User: The target is the outer membrane lipoprotein Blc from Neisseriaceae, and the binder is a 73-residue minibinder.

Target sequence: MKFKLSVFLGLALTAMIARGSESSDLQTVERVDVARYMGTWYEIARLPMPFQKQCAADVTATYTLNADTTIKVVNRCRQADGSWSEAEGLARAQNESNSKLKVSFLPKVLRWLPVGKAPYWIMALDEEYENVMVGQPDRKYLWLLSRQPHMDEETYQSYLTQAKSQGYDLSNLIRTRHH

Starting binder: ESLREEMERQVEMVKEAIRDKLAQGADKQALIDRLEAGLEEIDAFKEQFPEVAEFMELLREAIEESLEELRAQ

Here is the predicted structure of the unmutated complex.
């Protein structure tokens, strides 16, 4: 089995470039327990992202807490030809409640620079850490994630309602396929 | 503000960050070596992710300009 290292990295960089830090009027959850948040999340839905165009199915993100409190990010998806795309990045909390983070996928030697970081704002998270909605202050990109490759319809619709109430346009939302 | 203007603003932040690092007492040759290694990684990165090539090229230019400043000192 050949593993092709194709990458999601453009996603974070383009979002960061297109929009600097936005106003804080996008609401996030009050607090996140980072240790409980770690592990693998399945993408259930997303707004169209140019750098995920290669992703046909099976989109996941895996988070691992480092000793220095940064977070290793590994994003994977299956491409239309059946090969895998994988990217590694680094996330860091920007507030004490851990509800607002930034993610960088720049080459490691350049990550100390103050550019190429994308906002990762946790807008909703259930008590059991089973379902989450992640957005950005400019409302261009949104992800619904779950610990399972599916999300119950009531939770899914509740998240869509919350996103719309905060100014998101979801008319082009993509429902992610999992095998 | 336009996407191009935001990219240029972020690139200018790179030049300032490099100057600040030197002003804080970083070893000049070590900083040069790190930046040169960064240029090589930018080249590989652009080949893998053509969708961010414009930003990466602007980043390369900022790093090259900073290297010229450091070498001239």
């Amino acid at each position: 089995m050949k593993f092709k290292l194709s990458v999601f990295l453009g996603l974070a960089l383009t979002a960061m470039i297109a929009r600097g830090s936005e106003s804080s009027d996008l609401q996030t959850v009050e607090r996140v327990d980072v240790a409980r948040y770690m592990g693998t999340w399945y993408e259930i839905a997303r707004l169209p992202m140019p750098f995920q165009k290669q992703c046909a199915a099976d989109v996941t993100a895996t988070y691992t807490l480092n000793a220095d409190t940064t977070i290793k990010v590994v994003n994977r998806c299956r491409q239309a030809d059946g090969s895998w795309s994988e990217a590694e990045g680094l996330a860091r909390a920007q507030n004490e409640s851990n509800s607002k983070l930034k993610v960088s996928f720049l080459p490691k030697v350049l990550r100390w620079l103050p550019v190429g970081k994308a906002p990762y704002w946790i807008m909703a998270l259930d008590e059991e850490y089973e379902n989450v909605m992640v957005g950005q202050p400019d409302r261009k990109y949104l992800w619904l994630l779950s610990r399972q490759p599916h999300m119950d319809e009531e939770t899914y619709q509740s998240y869509l309602t919350q996103a719309k109430s905060q100014g998101y346009d979801l008319s082009n939302l993509i429902r992610t396929r999992h095998h | 503000e336009s996407l191009r203007e935001e990219m240029e603003r972020q690139v200018e932040m790179v030049k300032e960050a490099i100057r600040d690092k030197l002003a804080q007492g970083a070893d000049k040759q070590a900083l040069i070596d790190r930046l040169e290694a960064g240029l090589e990684e930018i080249d590989a990165f652009k080949e893998q992710f053509p969708e961010v090539a414009e930003f990466m090229e602007l980043l390369r230019e900022a790093i090259e300009e900073s290297l010229e400043e450091l070498r001239a000192q």

Where does the binder sit?

Model: Its three helices cover a largely hydrophobic stretch of the target, from F105 to V115, and a binder loop reaches target F51. All structures and changes in binding here are computed, not measured.

User: What does E to W at position 6 do?

Model: It is predicted to be neutral. Binder E6, in helix 1, has no lasting contact with the target. The tryptophan reaches target G116, but the binder shifts, gaining contacts with P50, W112 and K140 while giving up others with L106, P107 and P114. These may cancel out. The parent sequence stays.

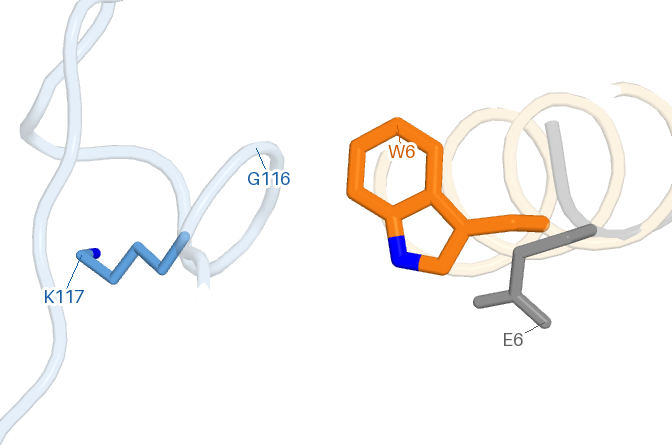
E to W at position 6 near target G116 and K117, with the old side chain gray, the new one orange and target residues blue. In every panel, a dashed line is a polar contact in that particular model; the description keeps to bonds found in a majority of the models.

User: And E to L at position 6?

Model: The modelled interface is essentially unchanged. Like the glutamate, the leucine finds no steady partner, so its hydrophobic surface appears to go unused. The replacement is not kept.

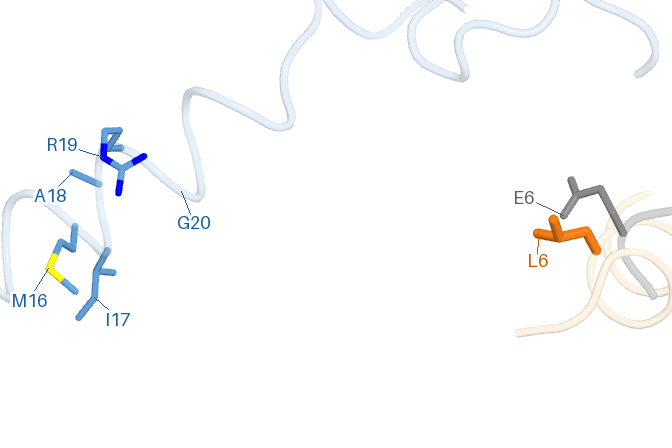
E to L at position 6, with target residues M16 through G20.

User: What about M to H at position 13 with A to G at position 17?

Model: The pair gives a predicted gain and becomes the parent sequence. Both helix 1 residues originally rest against target P114, whereas their replacements only graze it. The binder repositions, bringing its I18 and I63 against target L113 and its L35 against W112, though its E41 leaves P107 and its M56 leaves L106. Smaller side chains may let it settle differently, but neither replacement can be credited alone.

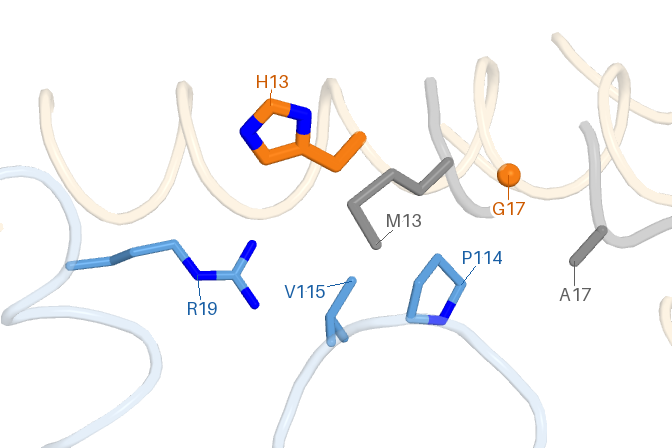
M to H at position 13 and A to G at position 17, with target R19, P114 and V115.

User: How does Q to E at position 10 fare?

Model: It is predicted to be beneficial and is carried forward. In the parent sequence, this helix 1 glutamine touches target M16 and hydrogen-bonds to its backbone. The glutamate instead lies against target V115 and bonds to the backbone of G116, while binder I18 loses L113. A carboxylate is a strong acceptor for a backbone NH, so it plausibly anchors the helix to this loop.

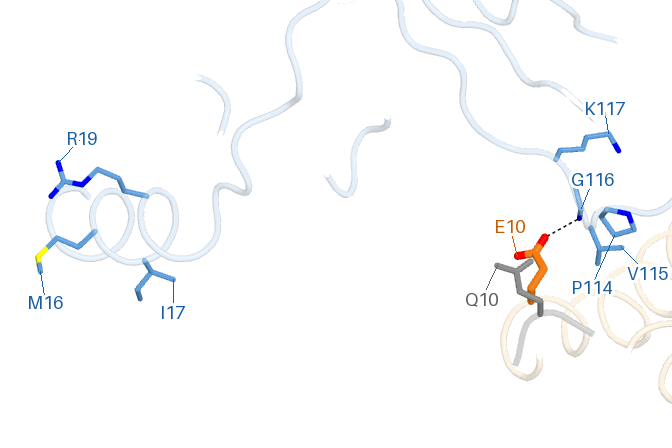
Q to E at position 10, with target M16, V115, G116 and K117.

User: What happens with L to W at position 3 plus K to Y at position 21?

Model: There is a large predicted loss, so neither is kept. In helix 1, W3 retains the leucine's contact with target P50 and adds F51, while Y21 meets W112 as the lysine does. Elsewhere, binder I18 moves from W112 to L113, and I63 loses L113. The bulky rings may disturb the fit, but the contacts don't clearly account for so large a drop.

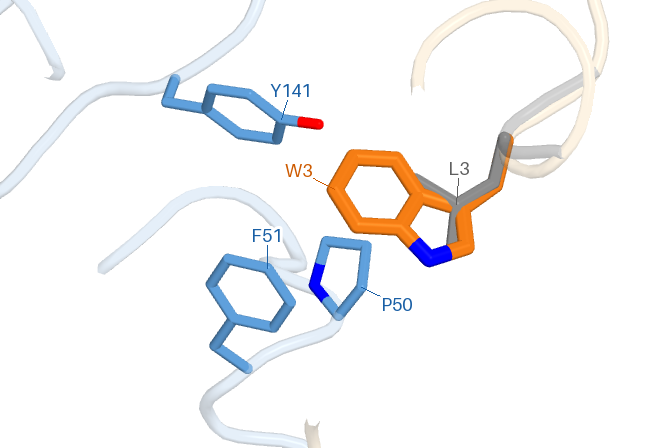
L to W at position 3, with target P50, F51 and Y141.

User: And A to S at position 37?

Model: The calculation is indifferent to it, and the parent sequence stands. Both residues only skim target V109 from helix 2, so the added hydroxyl seems to have little to do.

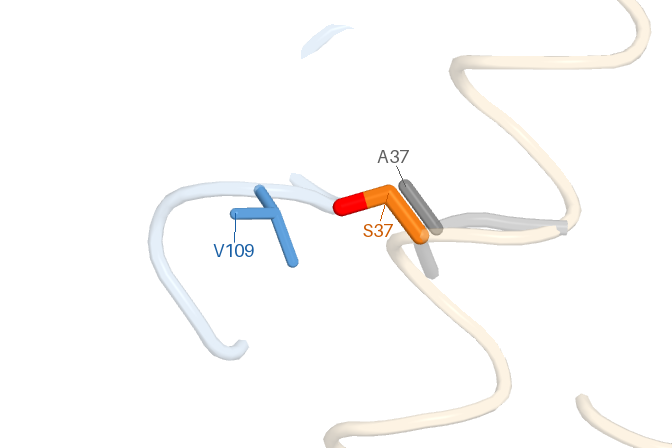
A to S at position 37, beside target V109.

User: Suppose the mutant has E to A at position 6 and A to V at position 37.

Model: The modelled interface deteriorates, and the pair is dropped. In the current parent sequence, E6 forms a salt bridge with target K140, which alanine cannot make. V37 sits more firmly against target V109, but binder F45 loses L106 and binder E51 loses a hydrogen bond to Q54. The missing salt bridge is a plausible cost, though the valine may contribute.

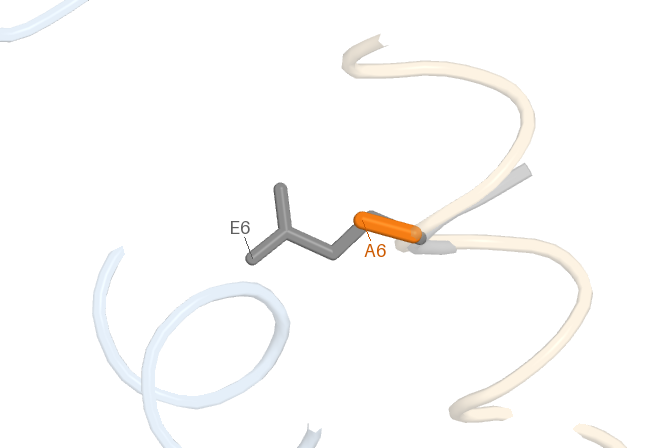
E to A at position 6, with no target residue near enough to be drawn.

User: What does F to H at position 49 do?

Model: It is favored by the calculation and joins the parent sequence. This binder loop residue lies against target A87 with either ring, so the contacts don't explain the gain. A smaller, more polar ring may suit a spot beside target E86.

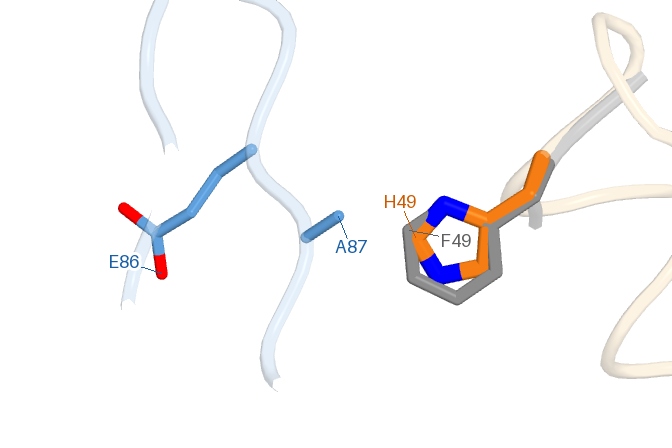
F to H at position 49, with target E86 and A87.

User: What about E to M at position 10?

Model: This mutant is predicted to be strongly deleterious and is discarded. Methionine cannot reproduce the glutamate's hydrogen bond to target G116, and it only brushes V115. The binder also shifts. This suggests that the position needs a polar anchor more than hydrophobic bulk.

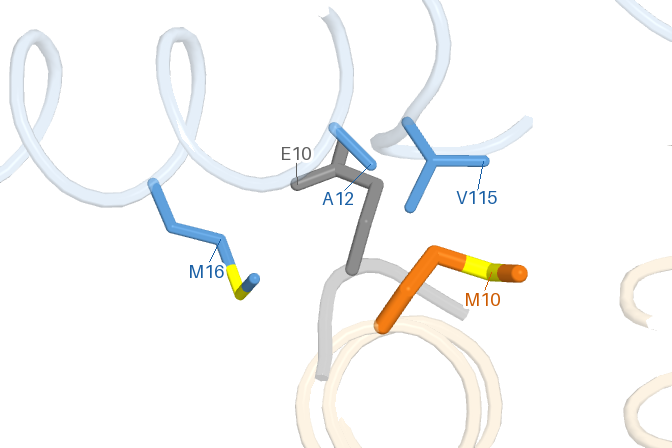
E to M at position 10, with target A12, M16 and V115.

User: And E to D at position 6 together with M to W at position 56?

Model: The calculation strongly disfavors them, leaving the parent sequence in place. D6 preserves the salt bridge to target K140. In helix 3, W56 adds target L106 to the methionine's contact with P107, but the binder moves, parting its E51 from F51 and its I63 from L113. Crowding by the tryptophan is a reasonable guess, although the replacements are not separated.

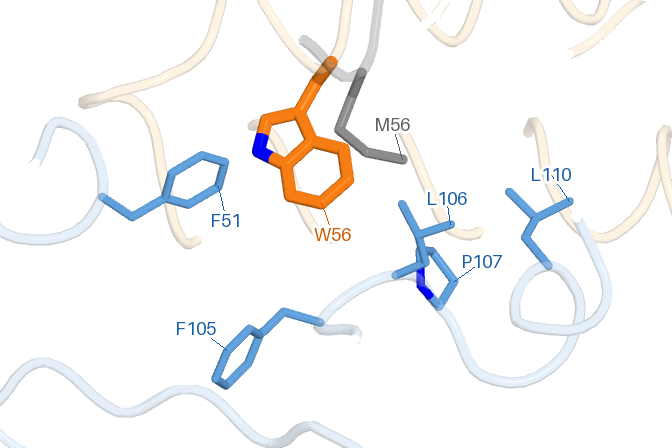
M to W at position 56, with target F51, L106, P107 and L110.

User: How does E to D at position 51 fare?

Model: It brings a predicted loss and is not kept. The glutamate in this binder loop touches both target F51 and Q54. Aspartate reaches only Q54, and binder H49 comes away from A87. Since the charge is the same, side-chain length probably matters here.

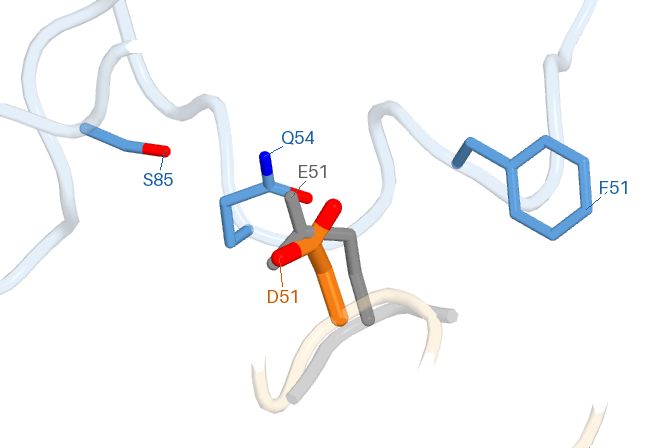
E to D at position 51, with target F51, Q54 and S85.

User: What about F to T at position 55?

Model: The modelled interface deteriorates sharply, so the phenylalanine stays. From helix 3, it makes only glancing contact with target L106 and G116, and threonine merely grazes F51. Yet binder E10 loses its bond to G116, F45 loses L106 and I63 loses L113. The ring may brace the surrounding interface, a role its own light contacts would not reveal.

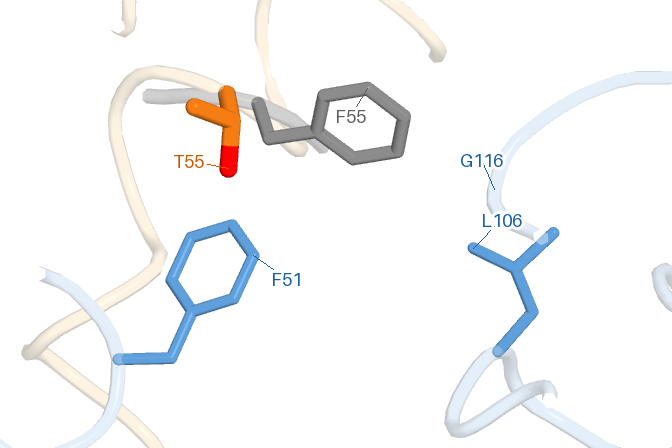
F to T at position 55, with target F51, L106 and G116.

User: And E to Q at position 10?

Model: This reversion is predicted to be deleterious, and E10 remains. Glutamine sits only loosely by target V115 and G116, without the backbone hydrogen bond. The two side chains have nearly the same shape, which points to the charged carboxylate as the useful feature.

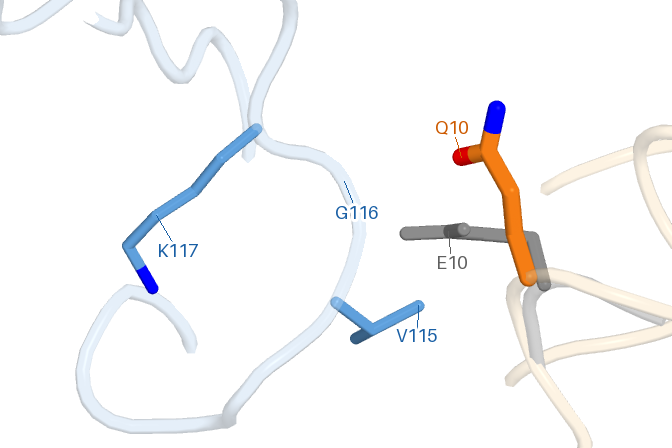
E to Q at position 10, with target V115, G116 and K117.

User: What follows from R to F at position 34 with I to V at position 63?

Model: A large predicted loss follows, and both are set aside. In helix 2, the arginine lies against target W112, whereas phenylalanine meets V109. In helix 3, the isoleucine touches target L110 and L113, but the shorter valine holds neither. Binder I18 also loses W112. Poorer coverage of this hydrophobic patch is a likely cause, with each replacement's share unknown.

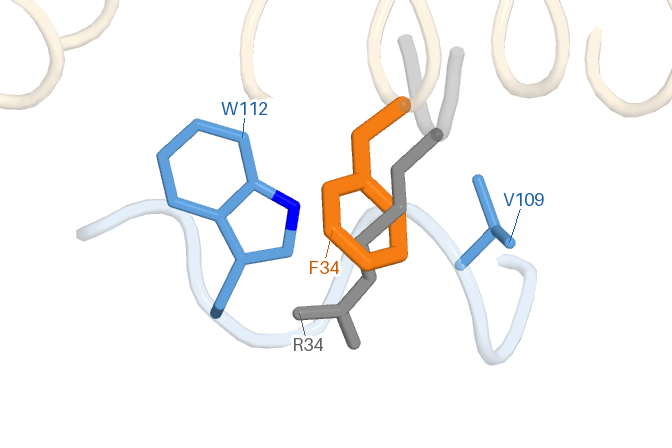
R to F at position 34, with target V109 and W112.

User: What about L to A at position 3 and G to A at position 17?

Model: The calculation disfavors this mutant, so the parent sequence is retained. A3 still touches target P50, and A17 restores closer contact with P114. Binder E6 gains a hydrogen bond to target Y141, but binder R9 comes near the similarly charged K140. That repulsion, the smaller surface at position 3 or the added methyl at 17 could each contribute.

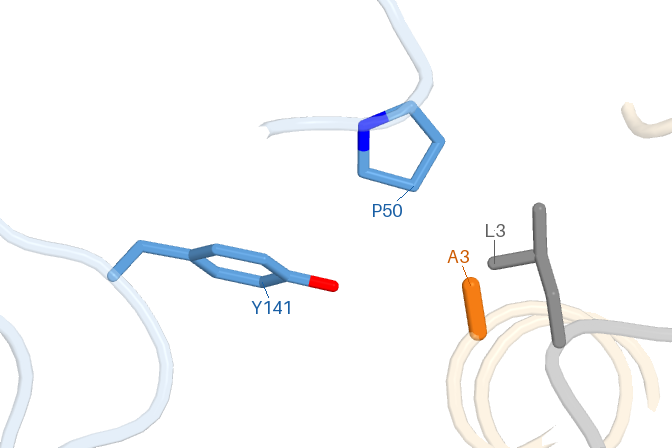
L to A at position 3, with target P50 and Y141.

User: And K to Q at position 21 with G to V at position 38?

Model: Together they are predicted to be highly deleterious and are not adopted. Glutamine weakens the lysine's contact with target W112. G38, in helix 2, only skims target V109 and L110, while valine presses against L110, W112 and L113. The binder shifts, its M56 leaving P107 and its I63 leaving L113. The valine may occupy room the target needs, though Q21 could also be costly.

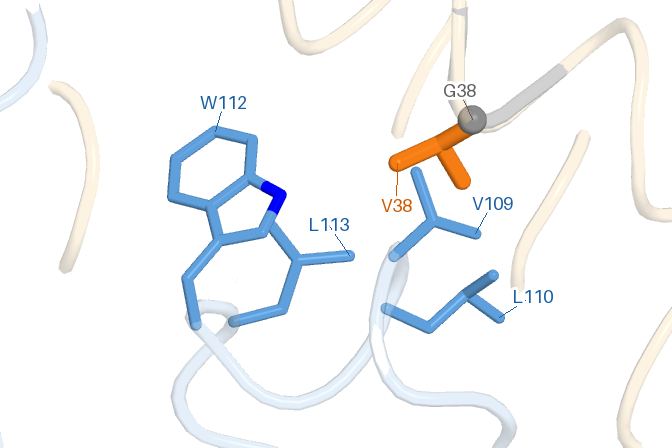
G to V at position 38, with target V109, L110, W112 and L113.

User: What does I to M at position 18 with F to E at position 55 do?

Model: The modelled interface deteriorates markedly, and the parent sequence is unchanged. M18, in helix 1, keeps the isoleucine's contact with target W112. E55 trades the ring's light contacts with L106 and G116 for one with F51, which binder E51 loses. A charge in these hydrophobic surroundings is the likelier problem, consistent with the threonine result, but methionine is not tested alone.

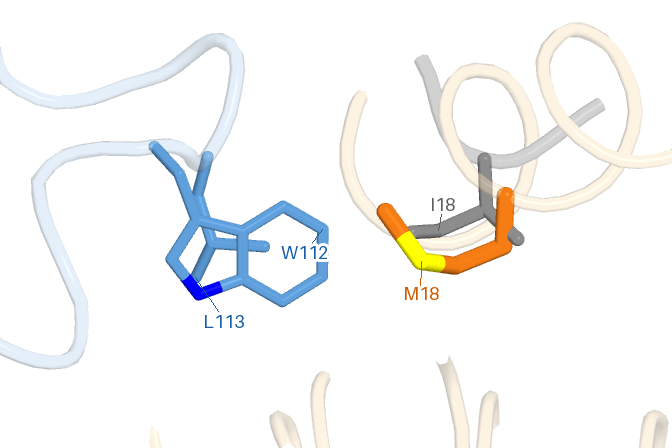
I to M at position 18, with target W112 and L113.

User: And R to Q at position 34?

Model: It is predicted to be neutral and is not carried forward. Glutamine only brushes target V109 and W112, where arginine lies against W112. Binder F55 and M56 gain contact with G116 and L106 respectively, perhaps offsetting the loss of L113 by binder I63. The arginine appears dispensable.

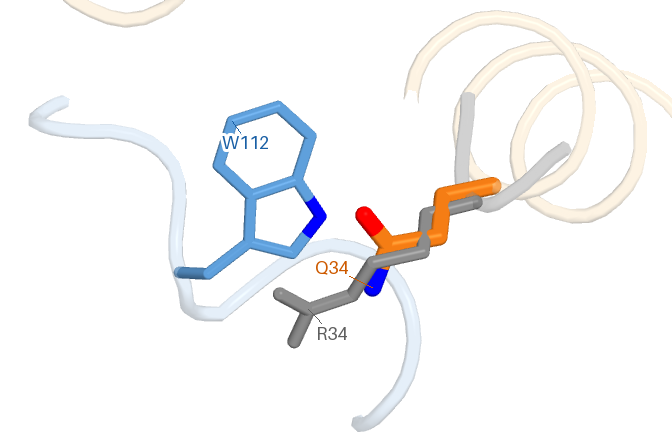
R to Q at position 34, beside target W112.

User: Which design comes out best, and what does this target want?

Model: The best combines Q to E at position 10, M to H at position 13, A to G at position 17 and F to H at position 49. It shows a large predicted gain over the start, with a confidently modelled interface.

Final binder: ESLREEMEREVEHVKEGIRDKLAQGADKQALIDRLEAGLEEIDAFKEQHPEVAEFMELLREAIEESLEELRAQ

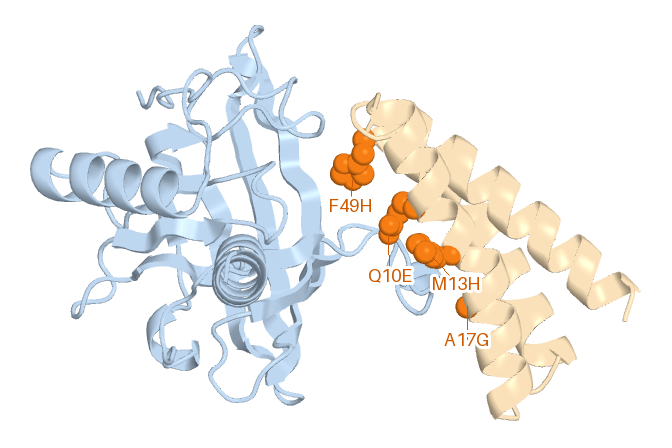
The whole final complex, with the target pale blue, the binder pale orange and side chains that differ from the start as orange spheres.

The predictions favor hydrophobic coverage of the target's protruding stretch. Binder I18, L31 and L35 surround W112, joined by the long side chains of K21 and R34, although glutamine also serves at 34. Binder V14 meets V115, F45 and M56 cover the L106 and P107 region, and I63 spans L110 and L113. On the adjoining loop, binder L3 and V52 meet P50 and F51.

Around that patch, the predictions favor glutamate at binder position 10 for the G116 backbone, glutamate over aspartate at 51 to reach F51 and Q54, and histidine over phenylalanine at 49. They also favor keeping the ring at 55. With less certainty, since the evidence comes from paired replacements, they support H13 with G17, an acid at 6 facing K140, and glycine at 38.

They argue against removing the carboxylate at 10, putting a small or charged polar residue at 55, or adding bulk simply to touch more of the target. Mutants with larger side chains at 3 and 21, at 38 or at 56 make new contacts, yet all show large predicted losses.